The starting design was a nanobody modelled against a TIGR01244 family phosphatase from Pseudomonadota, with its binding loops and part of its framework lying against the target's N-terminal strand and a nearby helix.

Target sequence: MKIVEVTSRVAVSEQVGLADVPAIAAAGFKVLINNRPDGEAPGQPTSAEFAAAAAENGLKYVYYPVNGMNFPGPDLPALAAAFDNAEGPVLAFCRSGTRSINLWLATRSAEDMPVALRRARSLGYDLSFIGQR

Starting nanobody: QVQLQESGGGLVQAGGSLRLSCAASGSISNMLFVTWYRQAPGKQREWVATMRRDGRTAYASSVEGRFTLSRDNAKNTVYLQMNSLKPEDTAVYYCNLVLRGDEYWGQGTQVTVSS

A model of the two together, with the target as the first chain:
Amino acid sequence: MKIVEVTSRVAVSEQVGLADVPAIAAAGFKVLINNRPDGEAPGQPTSAEFAAAAAENGLKYVYYPVNGMNFPGPDLPALAAAFDNAEGPVLAFCRSGTRSINLWLATRSAEDMPVALRRARSLGYDLSFIGQR
Amino acid sequence: QVQLQESGGGLVQAGGSLRLSCAASGSISNMLFVTWYRQAPGKQREWVATMRRDGRTAYASSVEGRFTLSRDNAKNTVYLQMNSLKPEDTAVYYCNLVLRGDEYWGQGTQVTVSS
Repeated sequence: MKIVEVTSRVAVSEQVGLADVPAIAAAGFKVLINNRPDGEAPGQPTSAEFAAAAAENGLKYVYYPVNGMNFPGPDLPALAAAFDNAEGPVLAFCRSGTRSINLWLATRSAEDMPVALRRARSLGYDLSFIGQR
Repeated sequence: QVQLQESGGGLVQAGGSLRLSCAASGSISNMLFVTWYRQAPGKQREWVATMRRDGRTAYASSVEGRFTLSRDNAKNTVYLQMNSLKPEDTAVYYCNLVLRGDEYWGQGTQVTVSS
């Protein structure tokens, strides 16, 4: 798994495997956020499988699936709490990490947005989901 | 580019010990974490142990108390000390290094534990 640190508390990645979940926990992550809807690709592990693996490894698991039709999802305050109120570092994933970093940006306050945007741009992500270029 | 090379595998009797090495061609001081996995014939890859950048370690329950991770930053090498080996530990052992934005795998080293 390729992990991109966005802040000291938040990282994003491409699709992770079920076998990666113990290593994610051992690396010190406390929350695993899955932003990829079930059924996007053949062989994609289901949210239920990730929930079970996370539970076995003491990770909090959050399923918050988005695509172009429903971005930024139904409950941004709950997602913001998952990012901000975690007991330690958060790892969010989708297919490439792009949806996950755009969701993180969507949860930022107006005060924090300029700094958060600069960080996401410096990492080279496509920010079109939140209407930025 | 970082290259990883595992070594130290071999044949050992049950109850014996082996020390695996994972040598990197570049600095490991900036790693996010390094992980040992193992894969026995016909089985899925299994997590064994992980060391974080700050040196904290975690182990699979099947190896806890018997296996110990350590590192030598000057040699860019991570070690897996495997004690009290069991036939169930027989597998190819793989080193996986996660850097910021990059991931590297070694080729694997065979460990065979005879009864």

All structures and outcomes here were computed, and none was tested experimentally. Residues are numbered sequentially along each chain, without an antibody numbering scheme.

At the strand, the binder's Leu32 rested on target Ile3 and Glu5, Arg53 formed a salt bridge with Glu5, and CDR3 hydrogen-bonded to the backbone of Met1 and Ile3. At the helix, binder Trp47 covered target Pro22, Ala23 and Ala26, while Arg45 paired with Asp20. Binder Phe33 spanned strand and helix. Below, edited residues are always the binder's, and the residues they touch are the target's.

The first candidate was Arg52→Thr/Arg100→Asn. Arg52, in CDR2, had rested against Ala27, and Arg100, in CDR3, had grazed Ile3 and Glu5. Predicted affinity decreased sharply, and no reliable binding pose emerged. Threonine may have been too short to reach the end of the helix, though either edit could have been responsible.

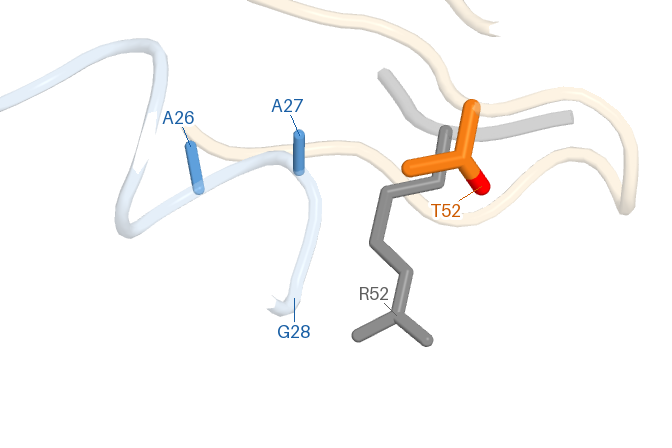
Arg52→Thr near target Ala26, Ala27 and Gly28, with the old side chain gray, the new one orange and target residues blue. Each close-up shows one of several predicted models, with close polar atoms joined by dashes; some don't hold up in repeat predictions, and the text doesn't count them.

Next came Phe33→Val/Val98→Gln. Phe33, in CDR1, had lain against Met1, Ile3 and Ala27, and Val98, in CDR3, against Ile3. There was a large decrease in predicted affinity. Val33 reached only Ala27, and although Gln98 hydrogen-bonded to the backbone of Met1 and Ile3, Gly101 lost its backbone bond to Ile3. The new polar contacts probably could not make up for uncovering a hydrophobic patch.

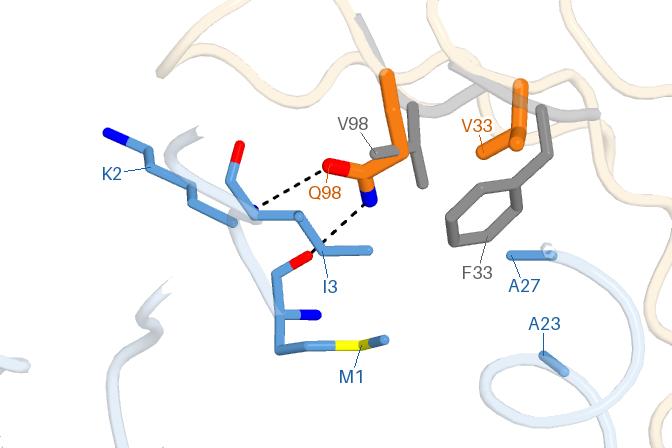
Phe33→Val/Val98→Gln beside target Met1, Ile3 and Ala27.

Thr35→Asn/Arg52→Gln altered a CDR1 residue that brushed Ala23, along with the arginine on Ala27. Predicted affinity decreased steeply, and the complex became uncertain. Both replacements were polar amides, perhaps poor partners for a surface of alanine methyl groups.

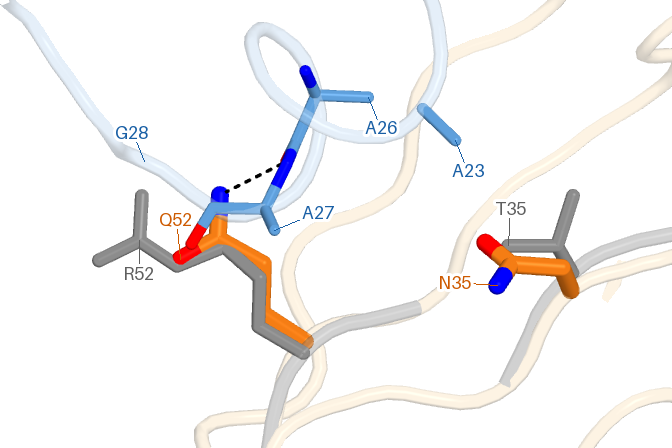
Thr35→Asn/Arg52→Gln near target Ala23, Ala26 and Ala27.

Glu103→Asp shortened a CDR3 side chain that lay against Met1 and hydrogen-bonded to its backbone. Predicted affinity increased, and this candidate became the current lead. Asp103 made the same contacts, so they did not explain the gain. With one methylene fewer, aspartate may have given up less flexibility to hold the same bond.

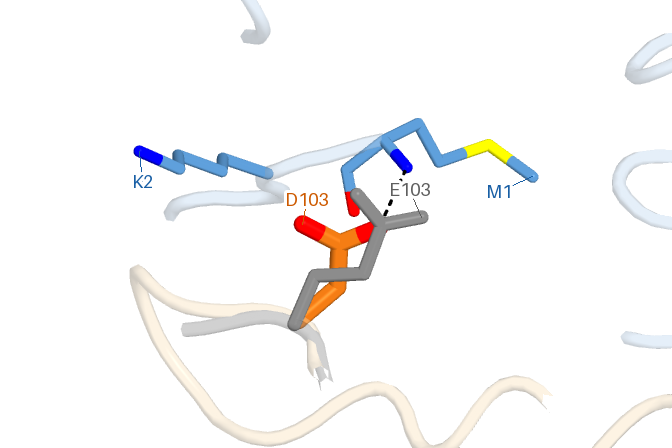
Glu103→Asp beside target Met1 and Lys2.

Thr57→Ala trimmed a CDR2 residue that had no consistent contact with the target. Predicted affinity was essentially unchanged, and the edit was not kept. Alanine also stayed clear of the target, which likely explained the indifference.

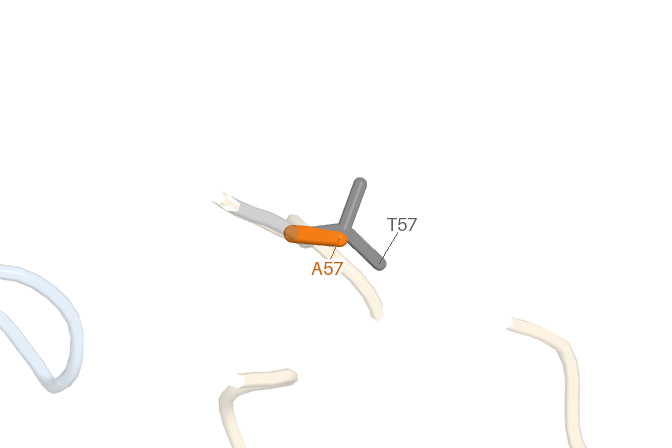
Thr57→Ala, with no target residue near enough to draw.

Phe33→Arg/Thr50→Val/Asp103→Arg changed the ring spanning strand and helix, a CDR2 residue resting on Ala26, and the acid bonded to Met1. The decrease in predicted affinity was large, with no dependable pose. A charge on the hydrophobic patch and a reversed charge beside Met1 were both plausible causes.

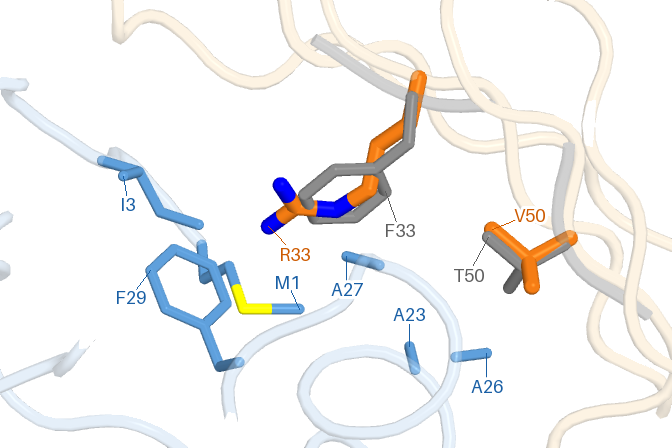
Phe33→Arg/Thr50→Val superimposed on the current lead, near target Met1, Ile3, Ala26 and Ala27.

In Phe33→Leu/Leu99→Thr, the ring on Met1, Ile3 and Ala27 was replaced together with a CDR3 leucine that only skimmed Ile3. Predicted affinity decreased greatly, and the binder could not be placed with confidence. Leucine is hydrophobic too, so the broad, flat shape of phenylalanine may have mattered, although the effect of Thr99 was not separated.

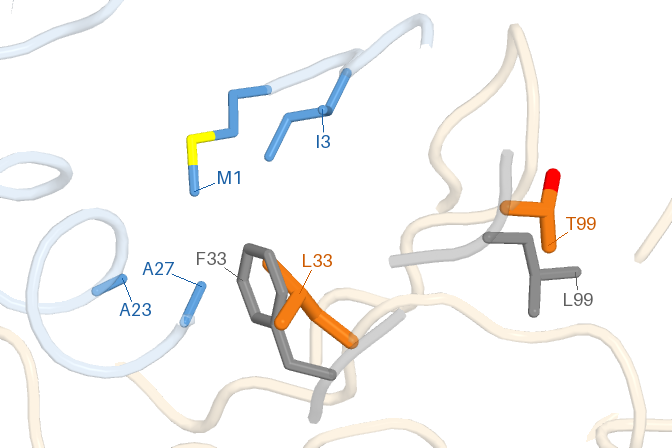
Phe33→Leu/Leu99→Thr near target Met1, Ile3 and Ala27.

The following candidate carried Arg52→Leu/Gly101→Gln. In the current lead, Arg52 touched Ala27 and hydrogen-bonded to the backbone of Ala26, while Gly101, in CDR3, bonded backbone to backbone with Ile3. A large decrease in predicted affinity followed, and the binder moved to another site. There Leu52 touched Ala110 and Met113, while Gln101 hydrogen-bonded to Arg121 and Asp126 and lay against Leu127. Leucine's side chain cannot donate a hydrogen bond, and glutamine may have crowded the strand, so both edits could have undermined the original pose.

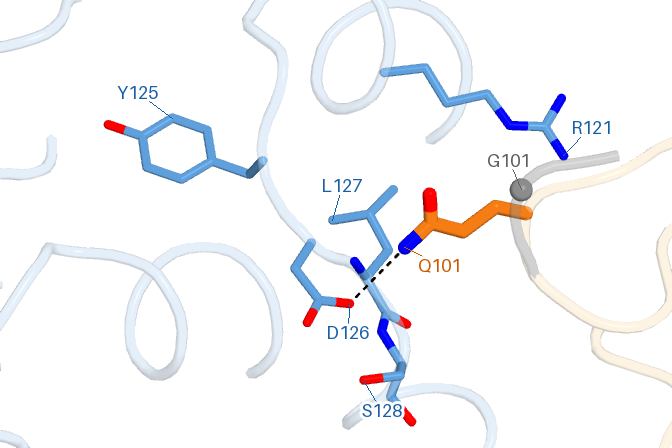
Gly101→Gln with the two binders superimposed, near target Arg121, Asp126 and Leu127.

Val98→Ile/Arg100→Asn enlarged the valine on Ile3 and removed an arginine that, in the current lead, formed a salt bridge with Glu5. Predicted affinity increased, and both edits were carried forward with Asp103. Ile98 only grazed Met1 and Ile3, and Asn100 had no lasting contact. Binder Asp102 gained a salt bridge with target Lys2, while the hydrogen bonds from Tyr37 to Asp20 and from Gly101 to Ile3 disappeared. This mixed exchange did not clearly explain the gain. Asn100 being acceptable here did, however, point to Thr52 as the likelier problem in the first candidate.

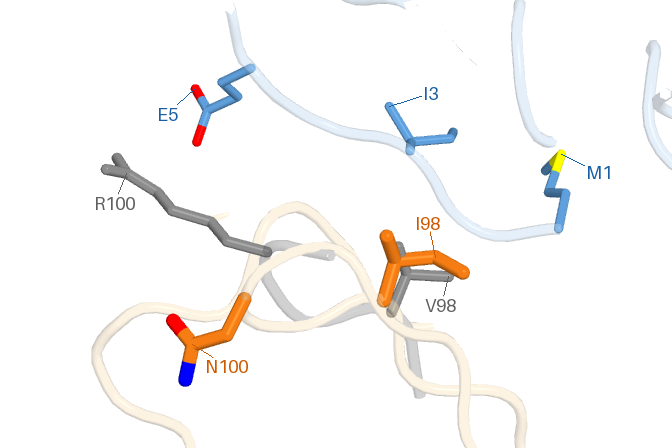
Val98→Ile/Arg100→Asn beside target Met1, Ile3 and Glu5.

Thr35→Leu/Thr50→Ser/Arg53→Pro involved the light contact with Ala23, the packing on Ala26 and the CDR2 salt bridge to Glu5. Predicted affinity decreased drastically, leaving no trustworthy pose. Proline cannot form that salt bridge and may have distorted the loop, though the changes facing the helix could also have contributed.

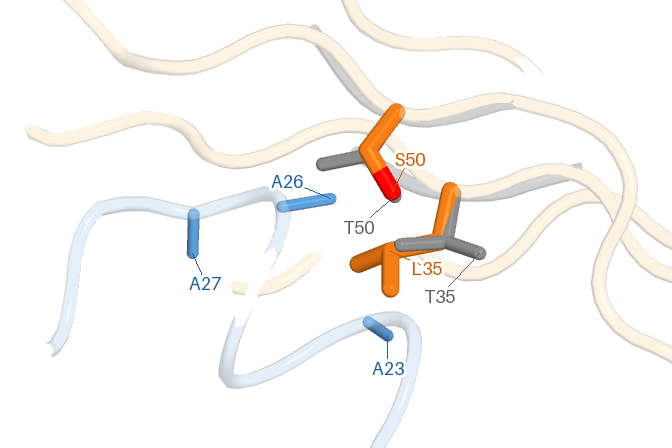
Thr35→Leu/Thr50→Ser superimposed on the current lead, near target Ala23, Ala26 and Ala27.

Phe33→Tyr/Gly101→Trp/Asp103→Phe followed. Phe33 still covered Met1, Ile3 and Ala27, Gly101 lightly touched Lys2, Ile3 and Val4, and Asp103 held Met1. The result was a large decrease in predicted affinity and an unresolved pose. The new CDR3 rings may have crowded the strand, and Phe103 had no side-chain group to bond with Met1, so tyrosine could not be judged alone.

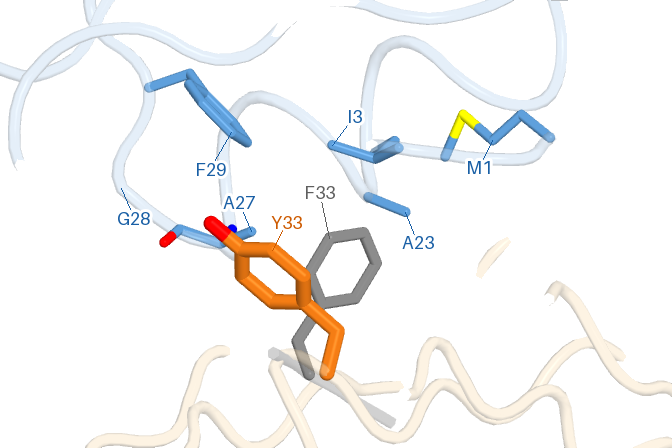
Phe33→Tyr superimposed on the current lead, near target Met1, Ile3 and Ala27.

Ala58→Lys lengthened a CDR2 residue that sat on Ala26. Predicted affinity held about steady, and the current lead stayed. Lys58 touched the same alanine, probably through the base of its side chain with the charge left in solvent.

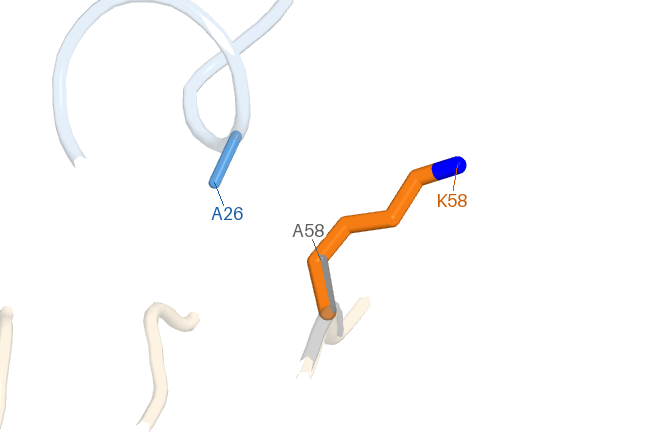
Ala58→Lys beside target Ala26.

Leu99→Ser changed a residue that by then had no persistent target contact. Predicted affinity remained much the same, and the edit was set aside. Ser99 brushed Ile3, Asn100 gained a hydrogen bond to the Glu5 backbone, and Gly101 recovered its bond to Ile3, but Asp102 lost its salt bridge to Lys2. These changes may have roughly cancelled.

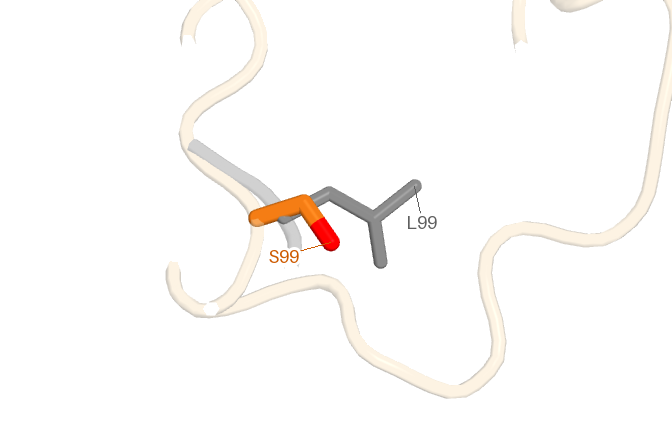
Leu99→Ser, with no target residue near enough to draw.

Ser29→Ala/Ala58→Lys combined a CDR1 position lacking regular target contact with the position on Ala26. There was no appreciable change in predicted affinity, and neither edit was adopted. Ala29 remained out of contact and Lys58 again rested on Ala26, so the interface apparently gained nothing.

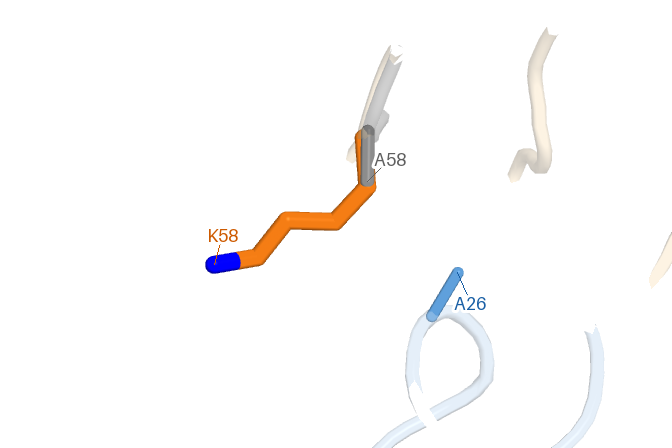
Ala58→Lys near target Ala26, in the candidate that also carried Ala29.

Arg52→Gly/Ala58→Arg/Asp103→His edited the arginine holding Ala26 and Ala27, the alanine on Ala26 and the acid at Met1. Predicted affinity decreased heavily, and no convincing complex formed. Since position 58 had accepted a long basic side chain, the losses of Arg52 and Asp103 were the likelier causes.

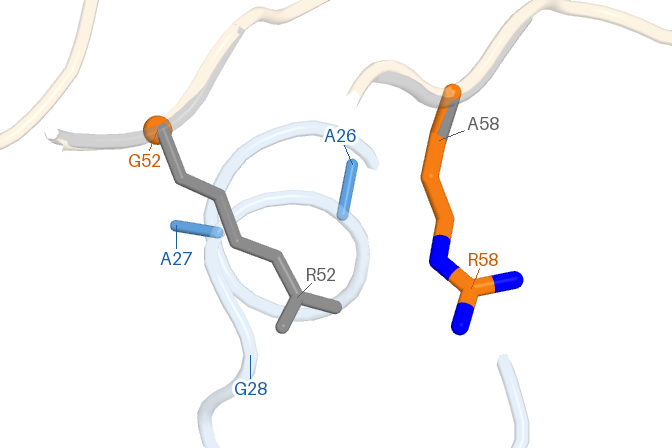
Arg52→Gly/Ala58→Arg superimposed on the current lead, near target Ala26, Ala27 and Gly28.

Arg52→Lys/Asp103→Leu changed the side chains bonded to the backbones of Ala26 and Met1, respectively. The modelled affinity showed a large decrease, and the pose was uncertain. Lysine kept the charge but lacked arginine's flat hydrogen-bonding group, while leucine could not replace aspartate's bond. Either loss might have sufficed.

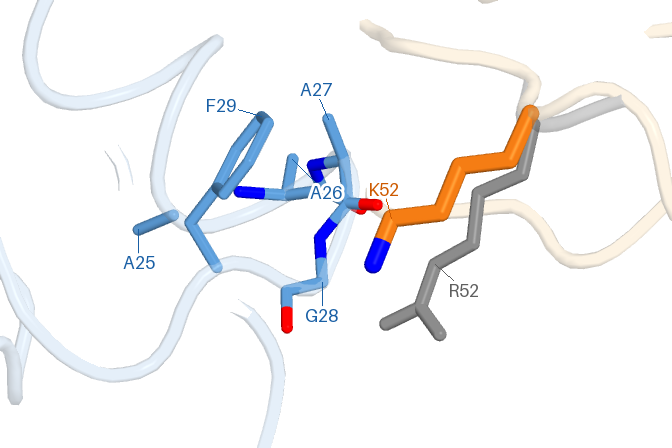
Arg52→Lys superimposed on the current lead, near target Ala26, Ala27 and Gly28.

Thr57→Val/Ala58→Lys/Leu99→Lys altered the alanine on Ala26 and two residues without steady target contacts. Predicted affinity increased, making this the current lead. Val57 stayed off the target, Lys58 rested on Ala26 and Lys99 grazed Ile3. Asn100 bonded to the Glu5 backbone and Gly101 to that of Ile3, while the Arg52 hydrogen bond to Ala26 and the Asp102 salt bridge to Lys2 were lost. Ser99 had produced the same CDR3 exchange without benefit, and Lys58 alone had been neutral, so the contacts left this gain unexplained.

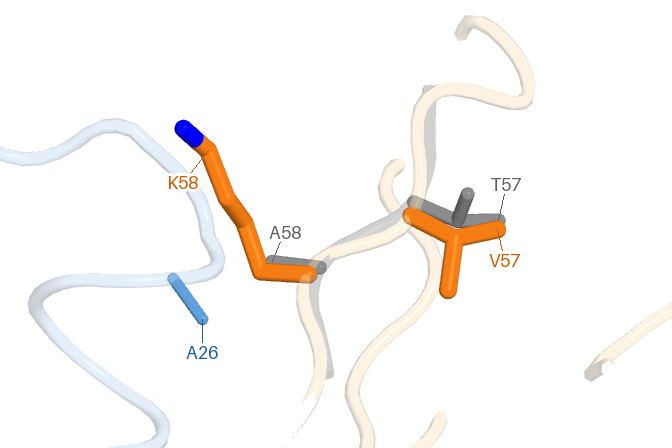
Thr57→Val/Ala58→Lys, with target Ala26 drawn.

That candidate was the best overall, carrying Thr57→Val/Ala58→Lys/Val98→Ile/Leu99→Lys/Arg100→Asn/Glu103→Asp. Its predicted affinity had increased greatly over the start, and its interface was modelled with confidence.

Final nanobody: QVQLQESGGGLVQAGGSLRLSCAASGSISNMLFVTWYRQAPGKQREWVATMRRDGRVKYASSVEGRFTLSRDNAKNTVYLQMNSLKPEDTAVYYCNLIKNGDDYWGQGTQVTVSS

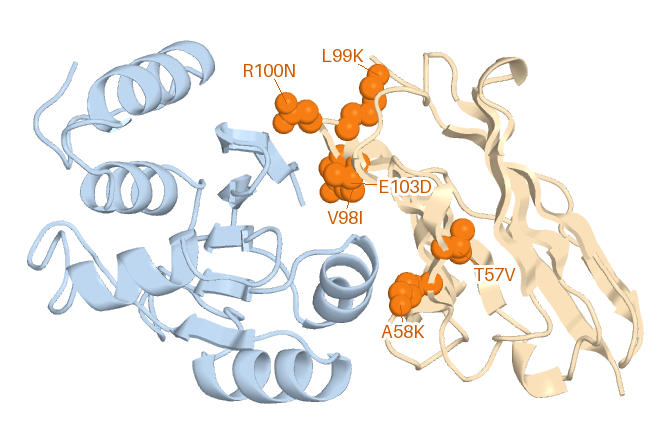
The final complex, with the target pale blue, the binder pale orange and side chains differing from the start as orange spheres.

The predictions favored a binder that covers the target's hydrophobic surface and hydrogen-bonds along its strand. In the best design, Phe33 spread an aromatic ring over target Met1, Ile3 and Ala27, supported by aliphatic Leu32 and Ile98 on Ile3. Bulky Trp47 and compact Thr50 covered the helix, and the long Arg52 lay across Ala26, Ala27 and Gly28. Along the strand, basic Arg53 paired with target Glu5, polar Asn100 and tiny Gly101 bonded to the backbone, and position 103 held Met1, where aspartate was favored over glutamate.

Binder positions 29, 57, 58 and 99 tolerated change. The predictions argued against replacing Phe33 or Arg52, adding bulk at 101, removing the acid at 103, or disturbing Thr35, Thr50 and Arg53. Each of those warnings came from combined edits, so the share owed to any single position remained an inference.